The starting design is a nanobody that sits against the strands of PCu(A)C, a copper chaperone from Alphaproteobacteria. All structures and binding effects here are computed, and none has been measured.

Target: MMRWMMTLLAGLLTAVAADAHEAAGQHGGRTTDVGAYHVELVAKGETVDLFVTNAKQEPVSAGGFKGAAILVLGGKATRIPLAPAEGNRLSGTAPMALGERPKGAVQLTGPDGATANGKLH

Starting nanobody: QLQLVESGGGLVQPGGSLRLSCEASGFISSLNEEYWYRQAPGKQRELVAFILKGVFDEYADSVKGRFTISRDNAKNTVYLQMNSLRPEDTAIYYCAKEVERRGKLYTYWGKGTPVTVSS

Here is the predicted structure of the unmutated complex.
């Protein structure tokens, strides 16, 4: 009884950690809202990818978008331009391999020219 | 050319407050990111805070909760409100603005304003 209750309580505590892990989206990245869009930033090595979904979490074609990641790298704020790639992905290259969860923000300009920003958690 | 002038630095006791201003003059076509950096003697310049237009931005861990970055769009001026100042906040404070034009990035730096926190 107590071991199962502790497992359930650990599961609830894991659910709280899973709520923090919910910032990790479908591609293992950090998620945030940017205007009307839901985005996921994924950094692997020097590659920075941004995946765009709408409010219903459906992929949105990256064509017509312009993006940027503004990250603190090596004690400096660094702007990384992101250009449309395949599907709902925008992509860019960082000037150095990215560490675990650099602080920063994402910027997205939609096909209508409207620009919105979102803080990375 | 965009020119940045910091002001509001000075000598203050620990626990005190200062408000720094960074006023831009000259031609501004597009502004995106605005920063406060600082450099203590013998140390590398470090990011203190940045603001992305329309978003509450990020702070260095050492100043979080004590410093607040803000801007006045009408005056094209960015501020750094520094509260609960500590001796380790002693540095020359610089503002910087990064502007993208036609896919090219331009970074402009102010000359700096000294801040000394000492009893």
């Amino acid at each position: 009884m107590m071991r199962w209750m502790m497992t359930l309580l650990a599961g609830l505590l894991t659910a709280v950690a899973a709520d923090a892990h919910e910032a990790a989206g479908q591609h293992g990245g950090r998620t945030t809202d940017v205007g009307a869009y839901h985005v996921e930033l994924v950094a692997k090595g020097e590659t920075v990818d941004l995946f765009v979904t709408n409010a219903k979490q459906e992929p949105v074609s990256a064509g017509g978008f312009k993006g940027a990641a503004i990250l603190v790298l090596g004690g400096k704020a660094t702007r990384i331009p992101l250009a449309p790639a395949e599907g709902n992905r925008l992509s860019g290259t960082a000037p150095m391999a990215l560490g675990e969860r650099p602080k920063g923000a994402v910027q997205l300009t939609g096909p209508d020219g409207a620009t919105a920003n979102g803080k990375l958690h | 050319q965009l020119q940045l002038v910091e002001s509001g630095g000075g000598l203050v006791q620990p626990g005190g407050s200062l408000r720094l201003s960074c006023e831009a003059s000259g031609f501004i076509s597009s502004l995106n990111e605005e920063y406060w950096y600082r450099q203590a003697p013998g140390k590398q310049r470090e990011l203190v805070a940045f603001i992305l237009k329309g978003v509450f931005d990020e702070y260095a861990d050492s100043v979080k909760g004590r410093f607040t970055i803000s801007r006045d769009n009408a005056k094209n001026t960015v501020y750094l409100q520094m509260n609960s100042l500590r001796p380790e906040d002693t540095a020359i404070y610089y503002c910087a603005k990064e502007v993208e034009r036609r896919g090219k990035l331009y970074t402009y730096w102010g000359k700096g304003t000294p801040v000394t926190v000492s009893s």

With each chain numbered sequentially, the nanobody's Y35, Y37, L47, F50 and L52 cover a largely nonpolar patch around target I70, V72 and A77. Its acidic E33, E58, D61 and E100 form salt bridges with target R79, K119, K103 and K66, respectively. This design serves as the current lead until a variant outperforms it.

## Design 1: Y35D

Y35D, in CDR1, reduces predicted binding. The tyrosine rests against target A77, whereas the aspartate variant has no reliably modelled pose. A short, charged side chain is probably a poor substitute for a ring beside this nonpolar patch.

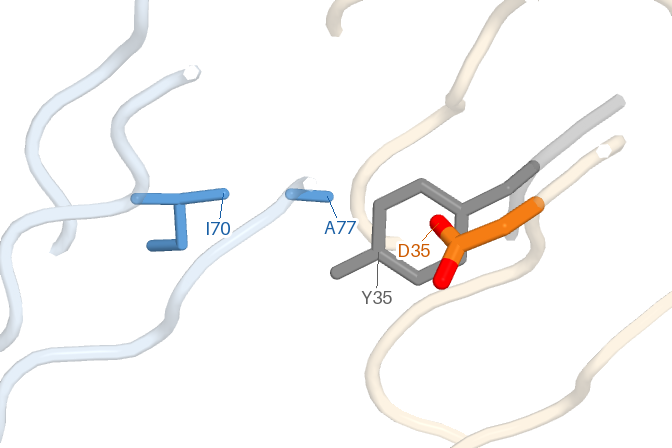
Y35D near target I70 and A77, with the old side chain gray, the new one orange and target residues blue. In every panel, a dashed line is a polar contact in that particular model; the text goes by what most predictions agree on, which may be fewer bonds.

## Design 2: K53W

With K53W in CDR2, predicted binding is essentially unchanged. The lysine's backbone hydrogen bond to target N117 gives way to tryptophan packing against I70, V106, Q107 and N117. Other contacts disappear, including that of binder L52 with N117, so gains and losses may cancel. The current lead keeps K53.

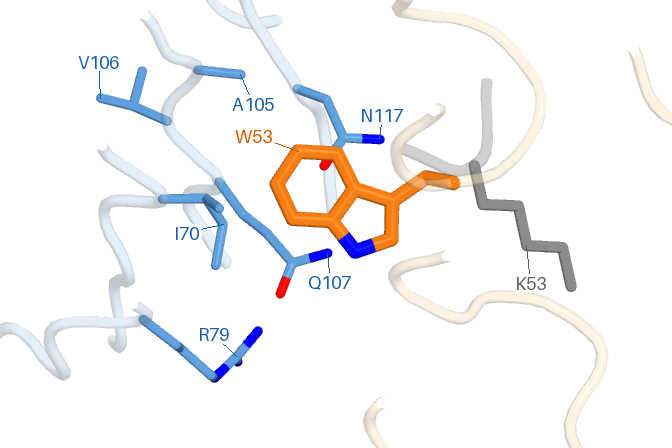
K53W with target I70, V106, Q107 and N117.

## Design 3: Y35L/D57I/E58D

Y35L/D57I/E58D, spanning CDR1 and CDR2, reduces predicted binding. In the current lead, Y35 meets target A77, D57 grazes K119, and E58 lies against K103 while pairing with K119. The variant cannot be placed with confidence, and no single edit can be blamed.

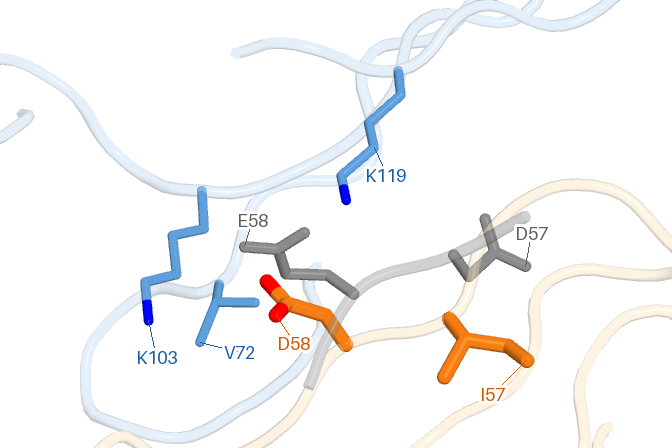
E58D and D57I near target V72, K103 and K119.

## Design 4: E33I

E33I, in CDR1, greatly improves predicted binding and gives a new current lead. Isoleucine gives up the salt bridge to target R79 but stays against I70. Binder F50 now reaches target A77 and binder F56 reaches N117 and G118, although L52 leaves I70. In this sequence, nonpolar packing appears to be worth more than the charge pair, perhaps because binder E98 also lies by R79.

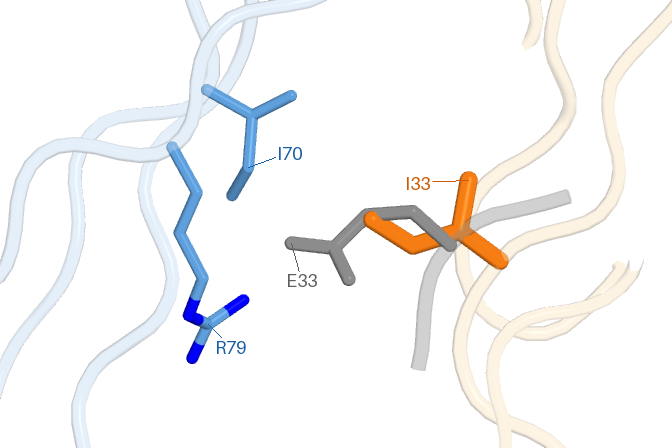
E33I beside target I70 and R79.

## Design 5: L105V

The CDR3 edit L105V reduces predicted binding. Leucine lies against target R79, which the shorter valine only brushes. Binder N32 also loses its hydrogen bond to target Q107, and binder F50 comes away from I70. Leucine's extra reach probably helps seat the nanobody.

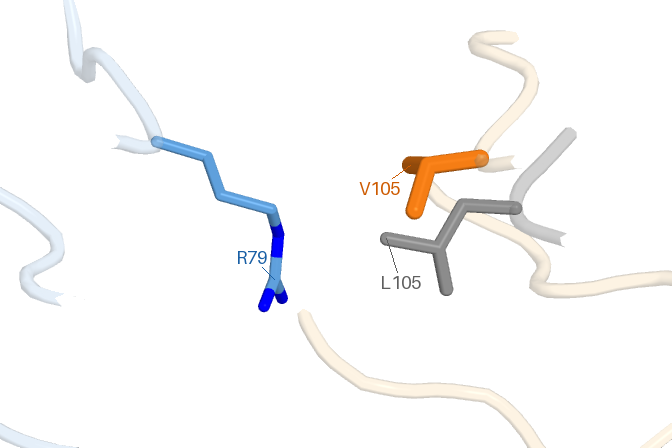
L105V beside target R79.

## Design 6: Y59P

With Y59P in CDR2, predicted binding is sharply reduced. The backbone of Y59 hydrogen-bonds to target K103, while proline makes only a glancing contact. The backbone bond from binder D57 to target K119 goes too. Proline lacks an amide hydrogen and restricts the chain, which probably disrupts bonding along this stretch.

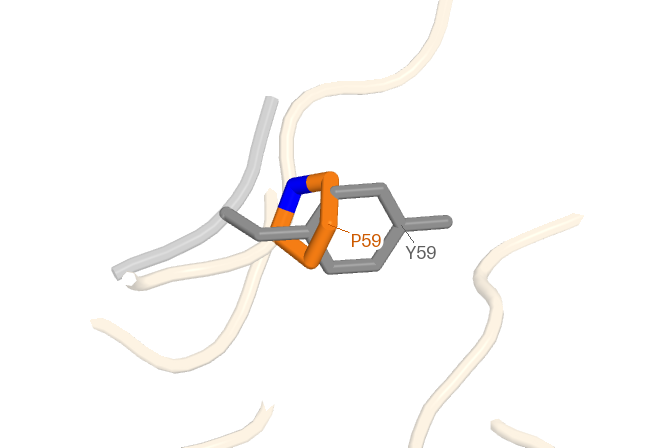
Y59P, with no target residue close enough to be drawn.

## Design 7: F56V

F56V, in CDR2, improves predicted binding and joins E33I in the current lead. Both side chains lie against target N117, G118 and K119, and binder K53 gains packing against N117. Valine is compact and favors extended backbones, so it may fit this strand more easily, though the contacts alone explain little.

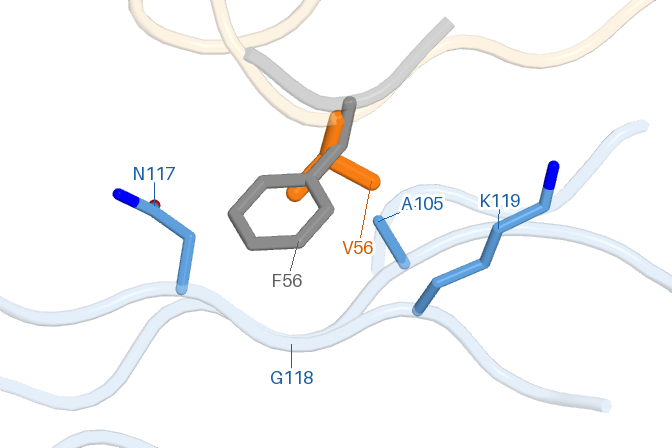
F56V with target A105, N117, G118 and K119.

## Design 8: Y35F/L52N/V56I

Combining Y35F/L52N/V56I greatly reduces predicted binding. The original residues touch target A77, N117 and the N117 to K119 stretch, respectively, and no dependable pose emerges after the edits. The missing hydroxyl, the polar replacement for leucine or the added bulk at 56 could each contribute.

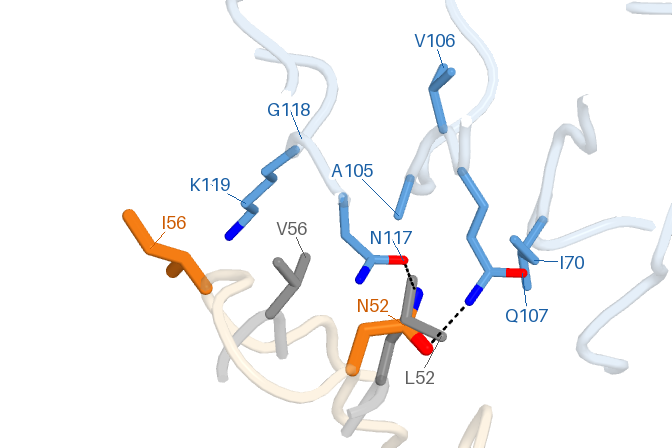
L52N and V56I near target I70, N117, G118 and K119.

## Design 9: F50E/D57N/E58G

With F50E/D57N/E58G, all in CDR2, predicted binding is reduced by a wide margin. In the current lead, F50 covers target I70, A77 and A105, D57 pairs with K119, and E58 hydrogen-bonds to the backbone of G104. The variant's placement is uncertain. It plausibly suffers from putting charge on the nonpolar patch while removing acids near the target's lysines.

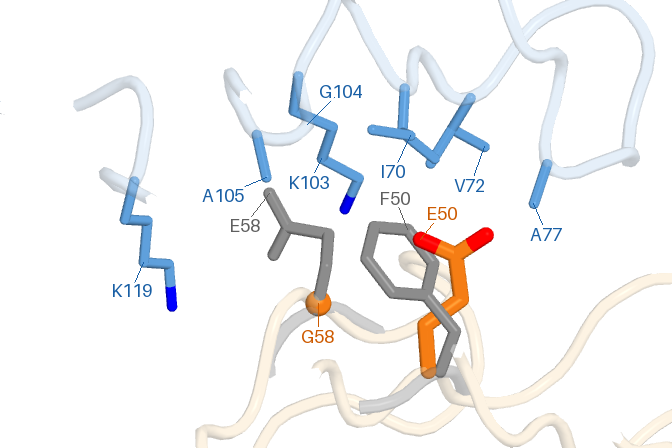
F50E and E58G laid onto the current lead's pose, near target I70, A77, K103 and G104.

## Design 10: F50R/L52W/L105N

F50R/L52W/L105N strongly reduces predicted binding. These edits replace the ring over target I70, A77 and A105 and the leucines against N117 and R79. Charge, bulk and polarity change together, and without a trustworthy pose their effects cannot be traced.

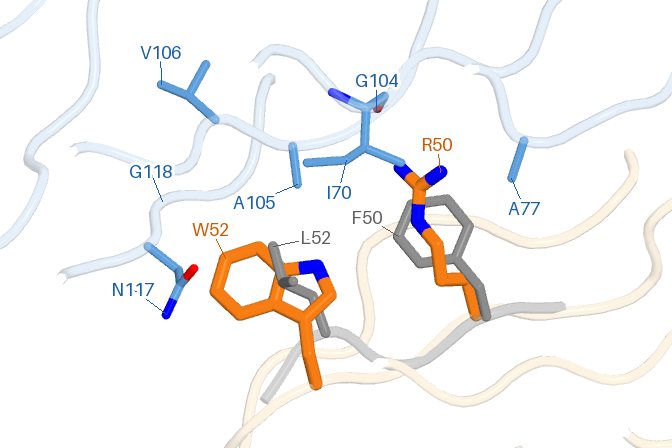
L52W and F50R laid onto the current lead's pose, near target I70, A77, A105 and N117.

## Design 11: I33E

Restoring glutamate with I33E greatly reduces predicted binding. The salt bridge to target R79 returns, but packing against I70 is lost, as are the contacts of binder F50 with A77 and binder N32 with Q107. A salt bridge apparently need not repay the contacts it displaces.

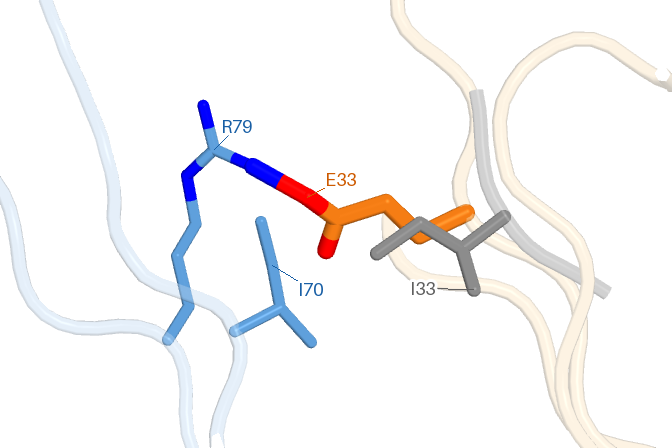
I33E beside target I70 and R79.

## Design 12: L52M/V56D/E58Q

The CDR2 set L52M/V56D/E58Q leaves predicted binding much reduced. Methionine adds target I70 and Q107 to the N117 contact, but D56 loses hold of the target and Q58 only skims G104. Binder D57 and Y59 also lose their backbone bonds to target K119 and K103. Loosening this segment seems to outweigh the added packing.

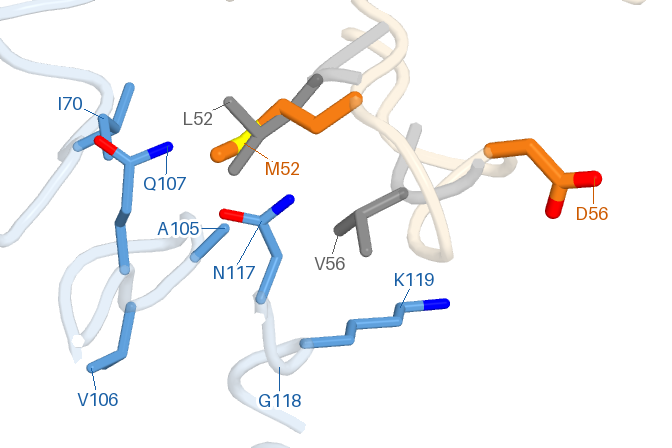
L52M and V56D with target I70, Q107, N117 and K119.

## Design 13: E58D

With E58D alone, predicted binding is greatly reduced. Glutamate lies along target K103 and hydrogen-bonds to the backbone of G104. Aspartate, one carbon shorter, pairs with target K119 instead, and binder D57 loses both its salt bridge and its backbone bond to that lysine. Since the charge is the same, reach probably makes the difference.

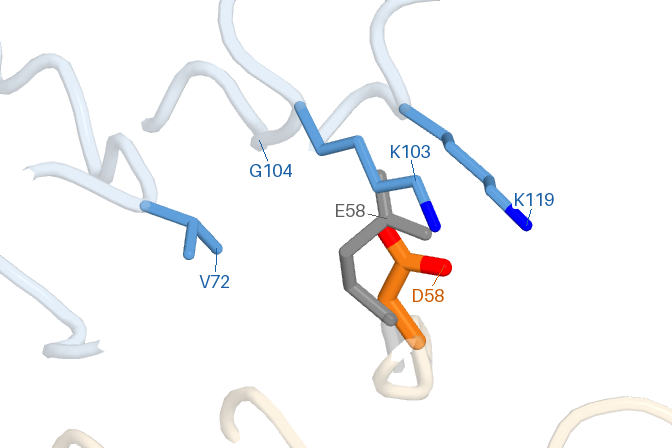
E58D among target V72, K103, G104 and K119.

## Design 14: I33E/V55G/E98V

I33E/V55G/E98V improves predicted binding, and all three edits pass into the current lead. E33 trades packing against target I70 for a salt bridge to R79, while E98V in CDR3 removes a bridge to that same arginine. Position 55 has no stable target contact before or after. Binder L52 regains target I70, and K53 its backbone bond to N117.

Because I33E alone is unfavorable, its companions must change the balance. Target R79 may be better served by one glutamate than by two, or glycine may relax CDR2, but neither idea is tested separately.

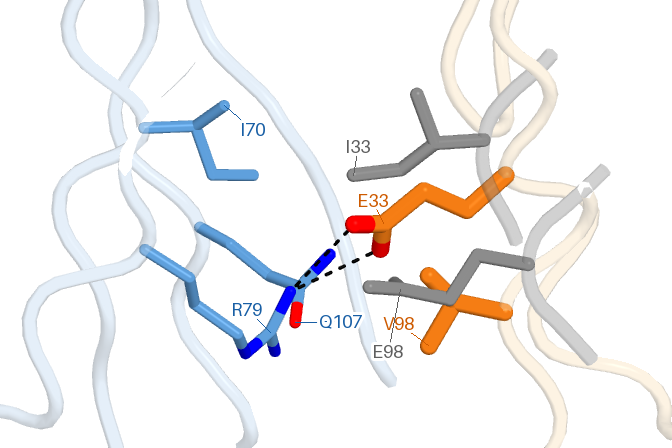
I33E and E98V near target I70, R79 and Q107.

## Design 15: V56E

V56E reduces predicted binding. Glutamate still touches target N117, G118 and K119, but binder L52 parts from I70 and binder K53 loses its backbone bond to N117. Compact valine may hold the neighboring CDR2 residues in place better than a long, charged side chain does.

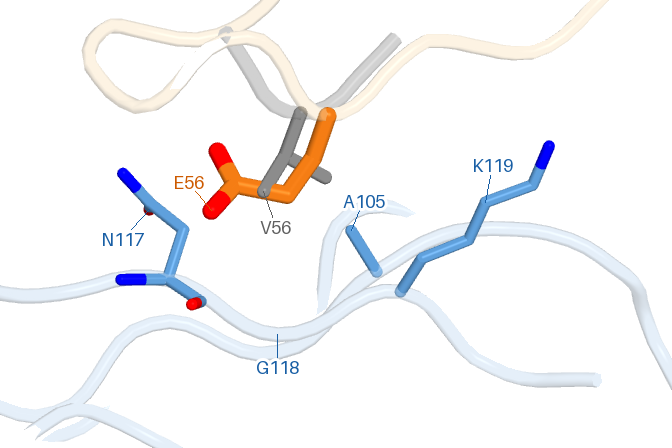
V56E with target A105, N117, G118 and K119.

## Design 16: Y35F/F50M/L52R

After Y35F/F50M/L52R, predicted binding is severely reduced. The original residues together cover target I70, A77, G104, A105 and N117, and the variant finds no convincing pose. Losing the ring at 50, bringing charge toward I70 and removing the hydroxyl at 35 are all possible causes.

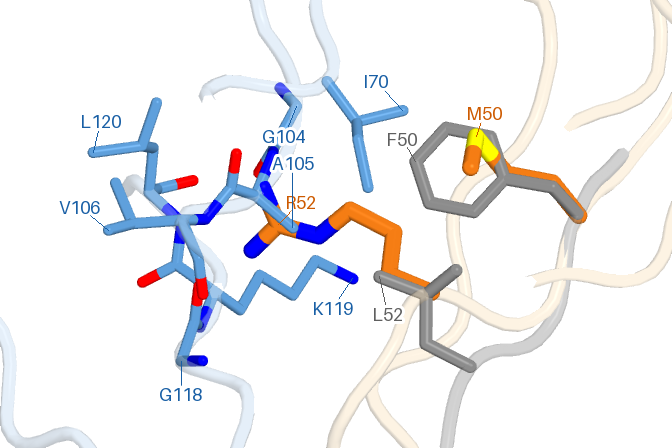
F50M and L52R laid onto the current lead's pose, near target I70, G104 and A105.

## Design 17: L31S/K53H/E58W

L31S/K53H/E58W reduces predicted binding. In CDR1, serine drops leucine's faint contacts with target Q107 and T115, while in CDR2, H53 preserves the backbone bond to N117. W58 leans on target V72 in place of K103 and K119, and binder Y59 loses its bond to K103. The contacts change most around 58, though that edit is not isolated.

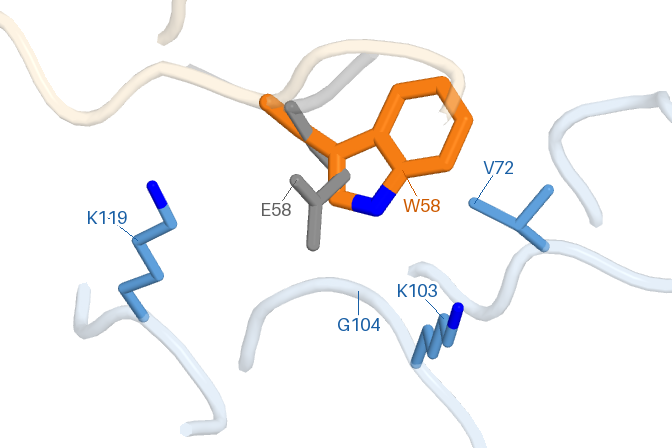
E58W among target V72, K103, G104 and K119.

## What this target wants

Design 14 is the best overall, with predicted binding greatly improved over the start and a confidently modelled interface. Its net edits are V55G/F56V/E98V, since position 33 is glutamate again.

Final nanobody: QLQLVESGGGLVQPGGSLRLSCEASGFISSLNEEYWYRQAPGKQRELVAFILKGGVDEYADSVKGRFTISRDNAKNTVYLQMNSLRPEDTAIYYCAKVVERRGKLYTYWGKGTPVTVSS

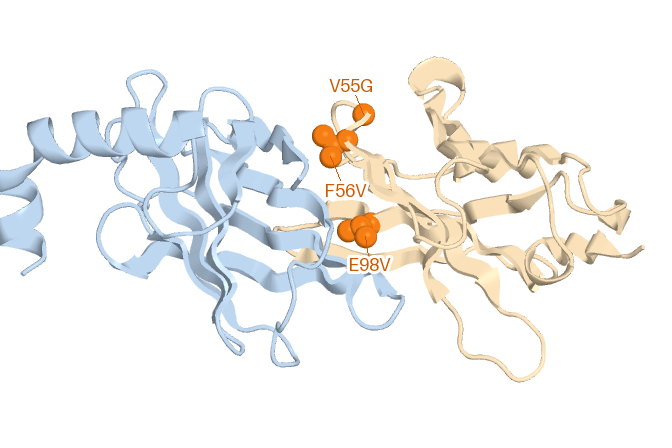
The final complex, with the target pale blue, the binder pale orange and side chains that differ from the start as orange spheres.

The predictions favor aromatic and aliphatic side chains over target I70, V72, A77 and A105, supplied by binder Y35, L47, F50 and L52, with Y37 bonding to the backbone of A77. They prefer valine at 56 to phenylalanine or glutamate, and leucine at 105 to valine.

Around this patch, they favor acids matched to the target's positive charges: binder D57 and a full-length E58 by K119, and D61 by K103. Near target R79, the preferred designs carry glutamate at either 33 or 98, with E33 favored in the company of G55 and V98. Binder K53, D57 and Y59 add hydrogen bonds through their backbones.

The changes to avoid, on these predictions, are proline at 59, a shorter side chain at 58, charge on the nonpolar patch, and new packing that comes at the cost of CDR2's backbone bonds.